Fitting a nanobody to the surface of YhbY

A surface that mixes hydrophobic side chains, charges and exposed backbone poses a double problem: a partner must cover the nonpolar parts without leaving polar groups buried and unpaired. The target here, the ribosome assembly RNA-binding protein YhbY from Piscirickettsiaceae, presented such a surface across a helix, a strand and its C-terminal tail.

Target: MSKNQKLSIQQIKFLRGIAHGLNPVVTIGINGVTDSLMEEVESSLAHHELLKIKLAAAERDDRKTIIDHVVQQTGSQLVQSIGKVFVIFRAKEKSEIILPK

Starting nanobody: QVQLVESGGGLVQAGGSLRLSCAASGRTSSIFLMAWFRRAPGKEREFVAAIFWSSGDTYYTDSVKGRFTISRDHAKNTVSLQMNSLRPEDTAVYYCAAYRPEGPYPPRVDSWGQGTRVTVSA

The predicted pose of the binder on its target:
């Protein structure tokens, strides 16, 4: 059982380095976290392990709640949250983003 | 798409130094980062060090910090690993890897070298 082991500080920094160059590929709009949105997030995580998500319509006070919900529902880990964008990570069984120890 | 060739391995006594080199050819303009991995006998391949190609930011596994230095040469499309204060535990086949982007998605290992053997005798 190697999936979603707690990321170390060094691992988070490495993933943030990768994430810097990413564009958001999922946007959470005015309808919020729908079943369809979660299916999209789950599919993207299963394939790519690291995902940048934009919170297009959420008020500042609601962002943490939305982020926590997505993280919990996907069993992922939060790598970064800056403004209207957050990044989550969930390793595949045979991970293709190989992390420092 | 990217071809990687490692060199510089060999046999060295504990406390010694080696410098590994990895030459990249082919579609090198899309390289996001380059990394060194190693595989000791009977163990899984493990991360050693990485360097982000554009920024030069470096990352090291804890067991090599302060002893190994990764560097890049844009003109020669090479990455190097200077290994100082070598220990028997560093004995492994060392592999160079190139991470390349897949559209808007995170870069993943696209190419591996053939490996170069490092043996550190007690």
């Amino acid at each position: 059982m190697s999936k979603n082991q707690k990321l170390s500080i060094q691992q988070i920094k490495f993933l943030r380095g990768i994430a810097h160059g990413l564009n958001p590929v999922v946007t959470i709009g005015i309808n919020g976290v729908t079943d369809s949105l979660m299916e999209e997030v789950e599919s993207s995580l299963a394939h790519h392990e690291l995902l940048k998500i934009k919170l297009a319509a959420a008020e500042r006070d609601d962002r943490k709640t939305i982020i926590d919900h997505v993280v919990q529902q996907t069993g992922s880990q939060l790598v970064q949250s800056i403004g209207k964008v957050f990044v989550i990570f969930r390793a595949k069984e045979k991970s293709e983003i190989i992390l420092p120890k | 798409q990217v071809q990687l060739v490692e060199s510089g391995g060999g046999l060295v006594q504990a406390g010694g130094s080696l410098r590994l080199s990895c030459a990249a050819s082919g579609r090198t303009s899309s390289i996001f980062l380059m990394a060194w991995f190693r595989r000791a006998p009977g163990k899984e391949r493990e991360f050693v060090a990485a360097i982000f190609w554009s920024s030069g930011d470096t990352y090291y596994t804890d067991s090599v910090k302060g002893r190994f230095t990764i560097s890049r040469d844009h003109a020669k499309n090479t990455v190097s690993l200077q290994m100082n204060s070598l220990r028997p535990e560093d004995t492994a086949v060392y592999y160079c890897a190139a991470y390349r982007p897949e559209g808007p998605y995170p870069p993943r290992v696209d190419s591996w070298g053939q490996g170069t053997r490092v043996t550190v005798s007690a």

Every structure and outcome described here was computed, and none was measured. Residues are numbered sequentially along each chain.

Initially, binder F32 and L33 in CDR1, F52 and Y59 in CDR2, and P107 in CDR3 covered the target helix from K13 to I18. Framework residues F37, F47 and W112 met the target's tail, while other CDR3 residues reached both the tail and the region around target L22 and H48. A script chose the edits, applying each set to the incumbent, the best design so far.

The first step, Y105->F + P106->A in CDR3, weakened the modelled interaction. Binder Y105 had rested against target H48, and P106 against target L22, L50 and I97. The variant could not be placed reliably, so its contacts were unknown. Losing either the tyrosine hydroxyl or proline's backbone constraint may have been responsible.

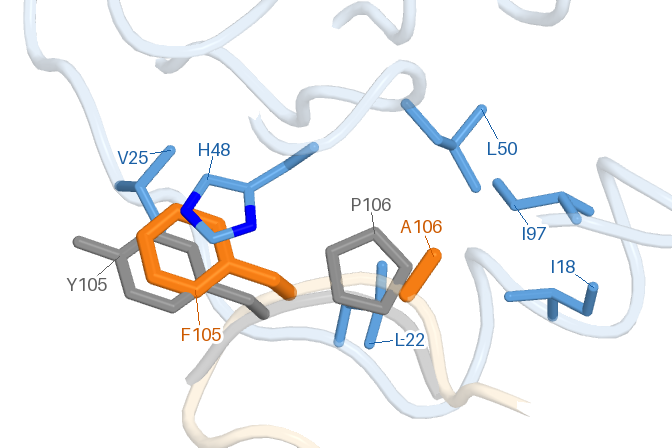
Y105->F + P106->A is shown with old side chains gray, new ones orange, and target residues, including L22, H48 and L50, blue. Dashes in these pictures mark polar contacts in a single prediction; some don't hold up in repeat predictions, and the text doesn't count them.

With Y59->R + Y105->R, the modelled interaction became much weaker. Binder Y59 had lain against target K13 and F14, and Y105 against target H48. Neither arginine had a dependable position. Two aromatic faces had become flexible cations, plausibly a poor exchange beside a target lysine.

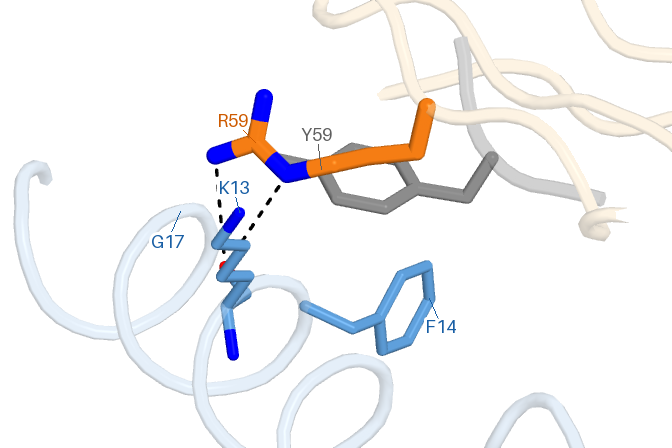
Y59->R is shown beside target K13, F14 and G17.

Y105->R + R108->W was expected to reduce affinity. It removed the ring beside target H48 and the positive charge beside target E96. No clear binding arrangement emerged, so the two costs could not be separated.

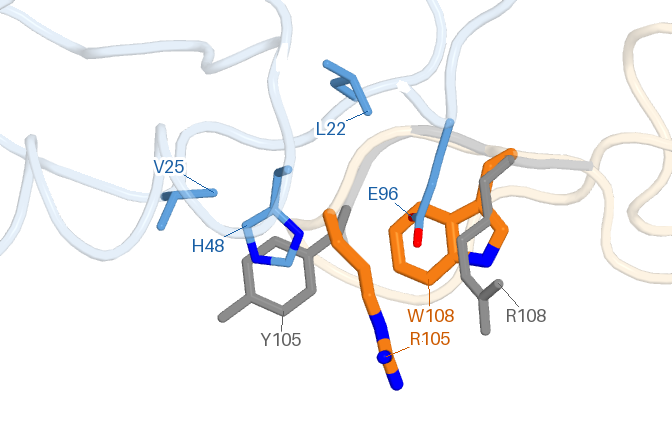
Y105->R + R108->W appears with target H48 and E96.

The CDR3 pair Y99->R + E102->D greatly weakened the modelled interaction. Binder Y99 had hydrogen-bonded to the backbone of target I98, whereas E102 had no lasting partner. The new geometry was uncertain, but a charge near the tail's hydrophobic residues seemed the likelier difficulty.

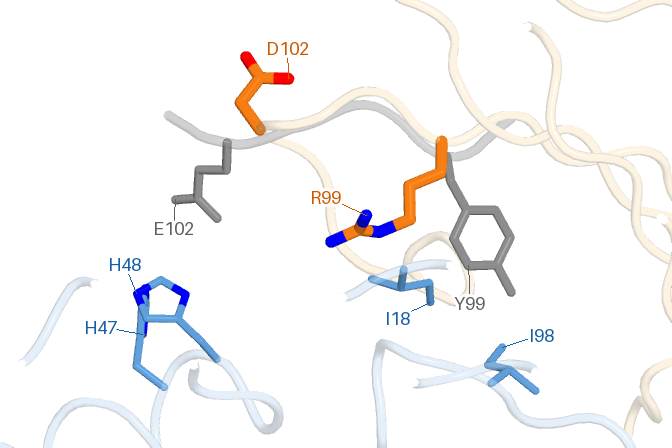
Y99->R + E102->D is overlaid on the earlier design's pose, near target I18, H48 and I98.

After F32->Y + Y99->L, predicted affinity was essentially unchanged. Binder Y32 kept the contact with target I18, reached G21, and hydrogen-bonded to the backbone of both. Binder L99 lost the bond to target I98, while framework T61 gained one to the backbone of target K101. Gains and losses may have cancelled, and the starting design remained the incumbent.

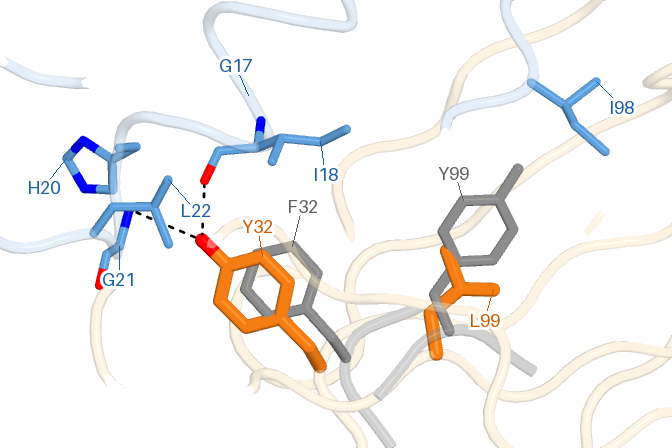
F32->Y + Y99->L is drawn with target I18, G21 and I98.

Y105->V + R108->H gave a weaker modelled interaction. The residues that had met target H48 and E96 both became shorter, and the complex was poorly defined. Valine perhaps lacked the reach and flat surface of tyrosine.

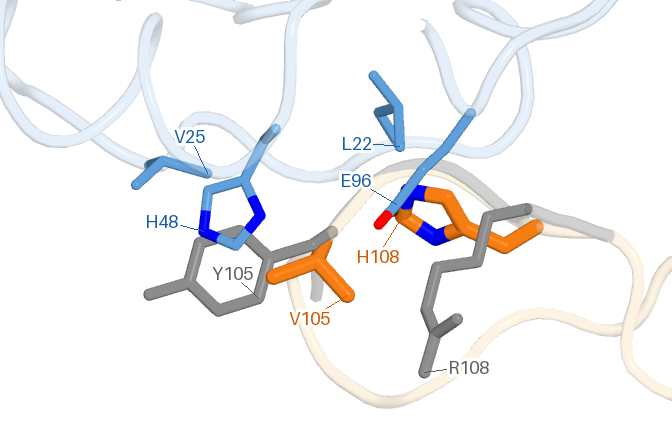
Y105->V + R108->H is shown near target V25, H48 and E96.

Y59->N + Y99->G was expected to reduce affinity sharply. One tyrosine had covered target K13 and F14, and the other had bonded to target I98. Although the new contacts could not be established, a small amide and a glycine would offer far less surface for burial.

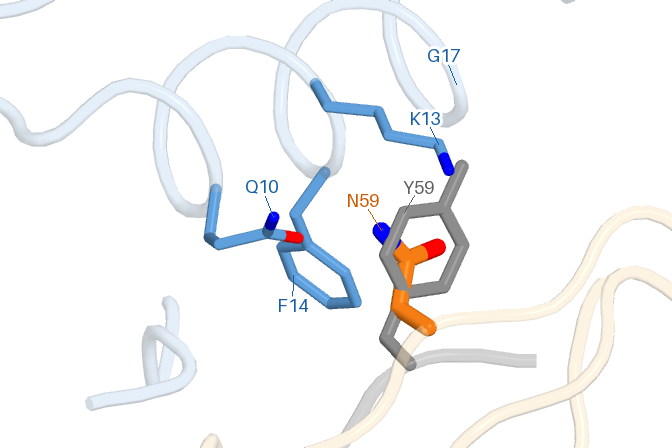
Y59->N appears beside target Q10, K13 and F14.

The modelled interaction weakened with Y99->M + P106->W. Methionine had no hydroxyl to offer the backbone of target I98, and tryptophan may have been too bulky for proline's place among target L22, L50 and I97. No trustworthy pose was available to check either idea.

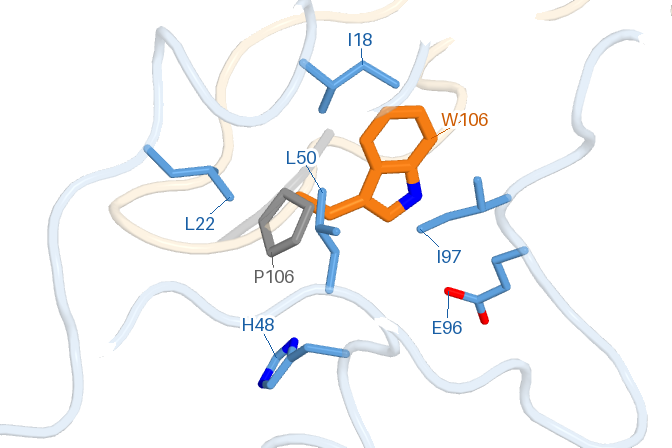
P106->W is drawn among target L22, L50 and I97.

F52->Q + Y59->Q, both in CDR2, made the modelled interaction far weaker. Together these rings had covered target K13, F14, G17 and I18, and the variant found no well-defined placement. Flexible, polar glutamines were probably poor partners for this largely nonpolar helix face.

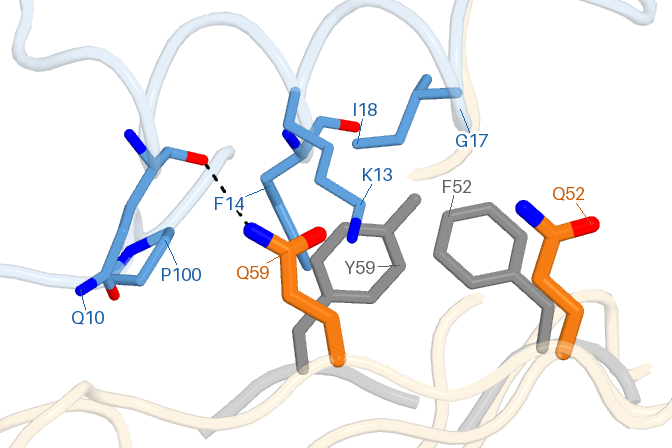
F52->Q + Y59->Q is shown with target K13, F14, G17 and I18.

A large reduction in affinity was predicted for Y59->W + R108->N. What replaced the contacts with target K13, F14 and E96 was unresolved. Tryptophan preserved aromatic character, so ring size or shape may have mattered at binder position 59, although the second edit clouded that inference.

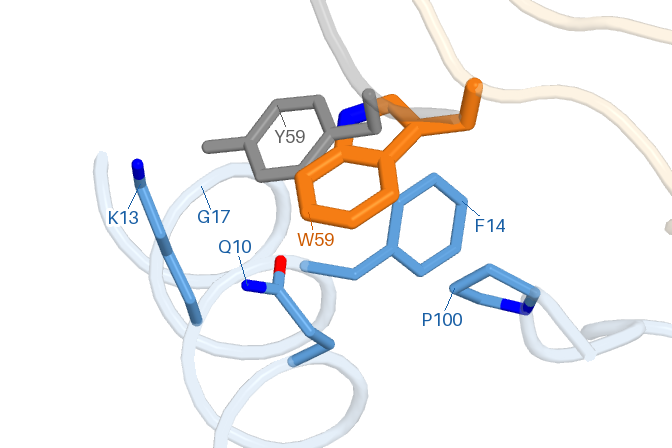
Y59->W appears near target K13, F14 and P100.

Y99->E + P107->G weakened the modelled interaction substantially. Binder Y99 had bonded to target I98, and P107 had leaned on target I18. The variant's placement was uncertain, but burying a carboxylate or loosening CDR3 with glycine could each have been costly.

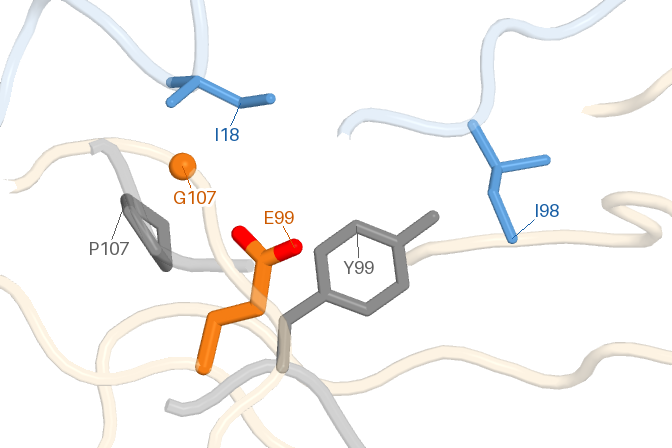
Y99->E + P107->G is drawn with target I18 and I98.

For Y105->T + P106->F, the modelled interaction was much weaker. The edits shrank the side chain at target H48 and enlarged the one at target L22, L50 and I97. No reliable complex resulted, possibly because the loop no longer matched the surface.

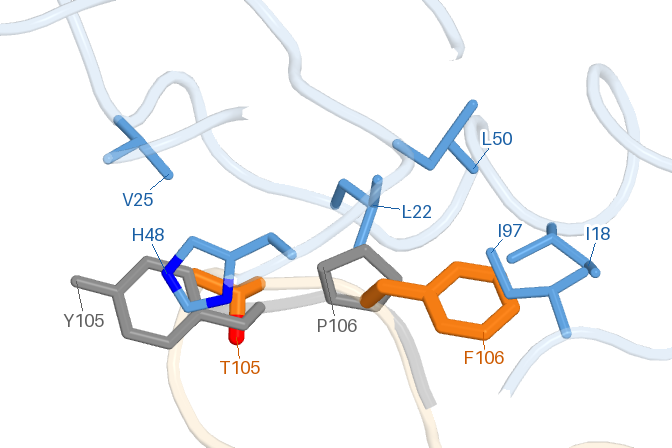
Y105->T + P106->F is shown near target L22, H48, L50 and I97.

F32->N + P104->G was expected to enhance affinity, and the variant became the incumbent. Binder F32 and P104 had rested on target I18 and V25, respectively. N32 only grazed target G17 and I18, and G104 brushed target G21 to N23. Elsewhere, binder Y105 gained contact with target L22, and framework T61 and D62 engaged target K101. Binder Y99 lost its bond to target I98, and P106 left target L22 and L50. Glycine may have let CDR3 settle differently, though neither edit was tested alone.

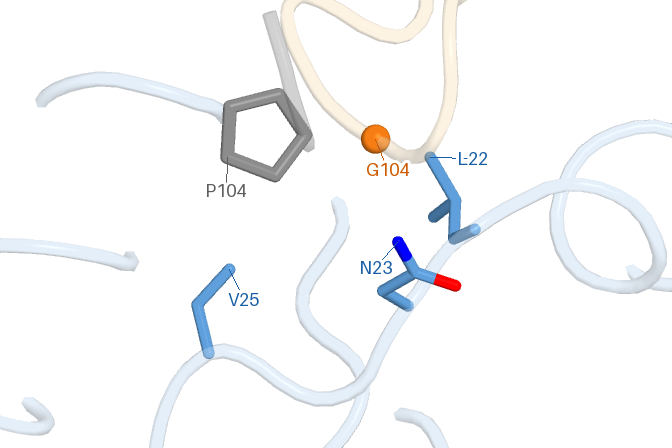
P104->G appears beside target L22, N23 and V25.

With L33->A + R108->A, the modelled interaction grew stronger, and both edits were carried forward. Binder L33 had only skimmed target I18, and A33 made no persistent contact. Binder A108 still touched target E96 but gave up arginine's salt bridge, while binder P107 gained packing against target I18. These contacts did not fully explain the improvement, although exposed salt bridges often contribute little.

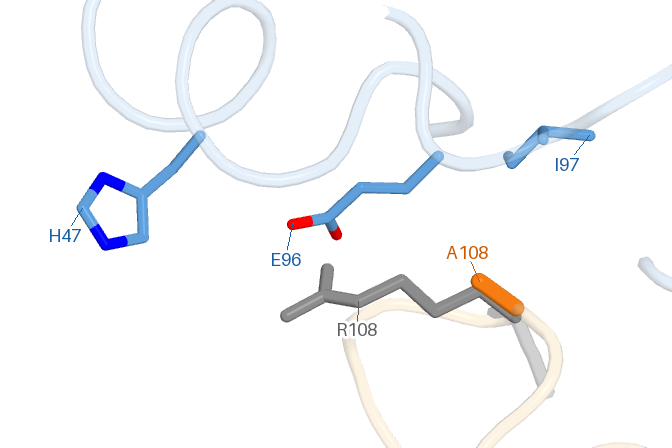
R108->A is drawn with target H47, E96 and I97.

Y105->A + P107->I left the modelled interaction far weaker, and the incumbent stood. By now binder Y105 lay against target L22, V25, H48 and L51 and hydrogen-bonded to the backbone of target N23 and K52. Alanine retained only the H48 contact. Binder P107 had met target I18, L22 and L50, whereas isoleucine held no steady contact. Binder E102 and G103 also lost target G21, suggesting that the disturbance spread along the loop.

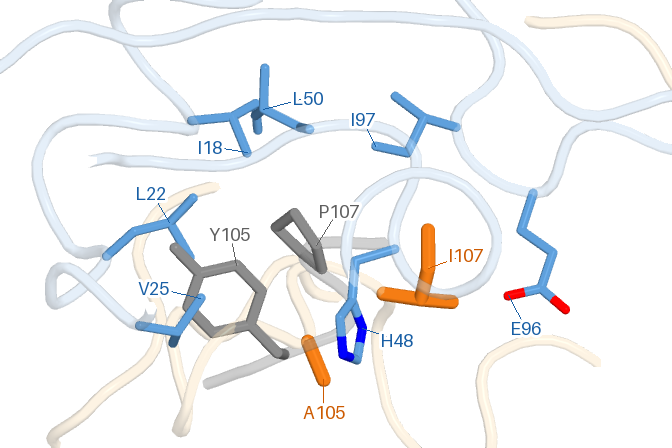
Y105->A + P107->I is shown among target I18, L22, V25, H48 and L50.

N32->L + S54->K was expected to enhance affinity and was retained. Binder N32 had lacked a stable partner, whereas leucine settled against target I18, which binder P107 now left. Position 54 in CDR2 made no consistent contact before or after. The hydrophobic pairing was the more evident explanation, but a contribution from lysine could not be excluded.

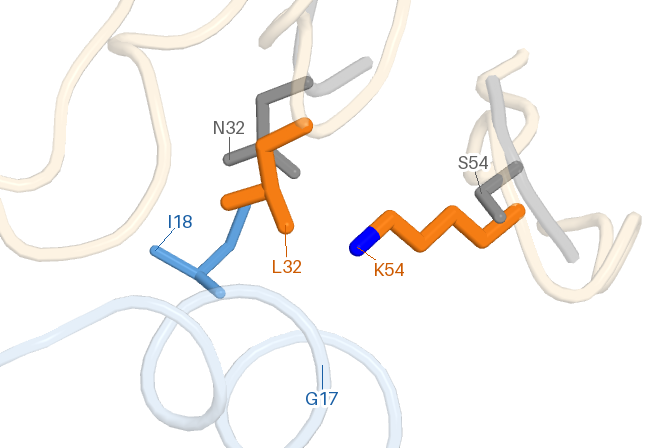
N32->L + S54->K appears with target G17 and I18.

This incumbent was the best design overall, with a far stronger modelled interaction than the start. Its net edits were F32->L + L33->A + S54->K + P104->G + R108->A.

Final nanobody: QVQLVESGGGLVQAGGSLRLSCAASGRTSSILAMAWFRRAPGKEREFVAAIFWKSGDTYYTDSVKGRFTISRDHAKNTVSLQMNSLRPEDTAVYYCAAYRPEGGYPPAVDSWGQGTRVTVSA

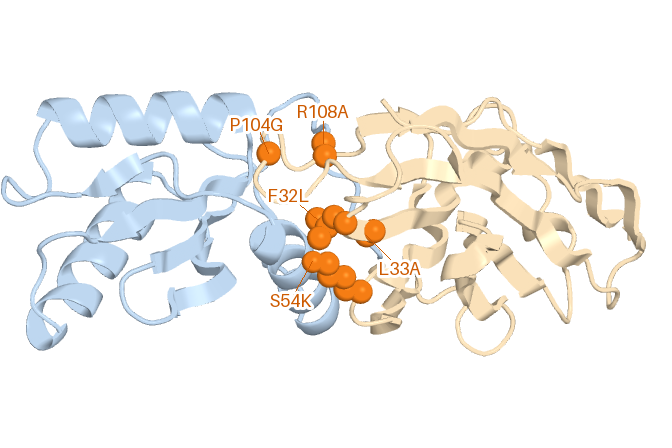
The whole final complex shows the target in pale blue and the binder in pale orange, with side chains that differ from the start as orange spheres.

Taken together, the predictions favored aromatic cover for the target helix from binder F52 and Y59, with leucine at binder position 32 beside target I18. Framework F37 and F47 covered the hydrophobic part of the tail, while binder Y60 hydrogen-bonded to target Q10, and T61 and D62 to target K101. In CDR3, the favored arrangement placed Y99 on target F14 and I18, compact P107 on target L22 and L50, and Y105 where it could both pack and bond to backbone. Small residues at binder positions 33, 104 and 108 accompanied this fit, and the salt bridge to target E96 was dispensable. Because edits came in pairs, individual effects remained inferences, but the predictions disfavored replacing binder F52, Y59, Y105, P106 or P107, or putting a charge or glycine at binder position 99.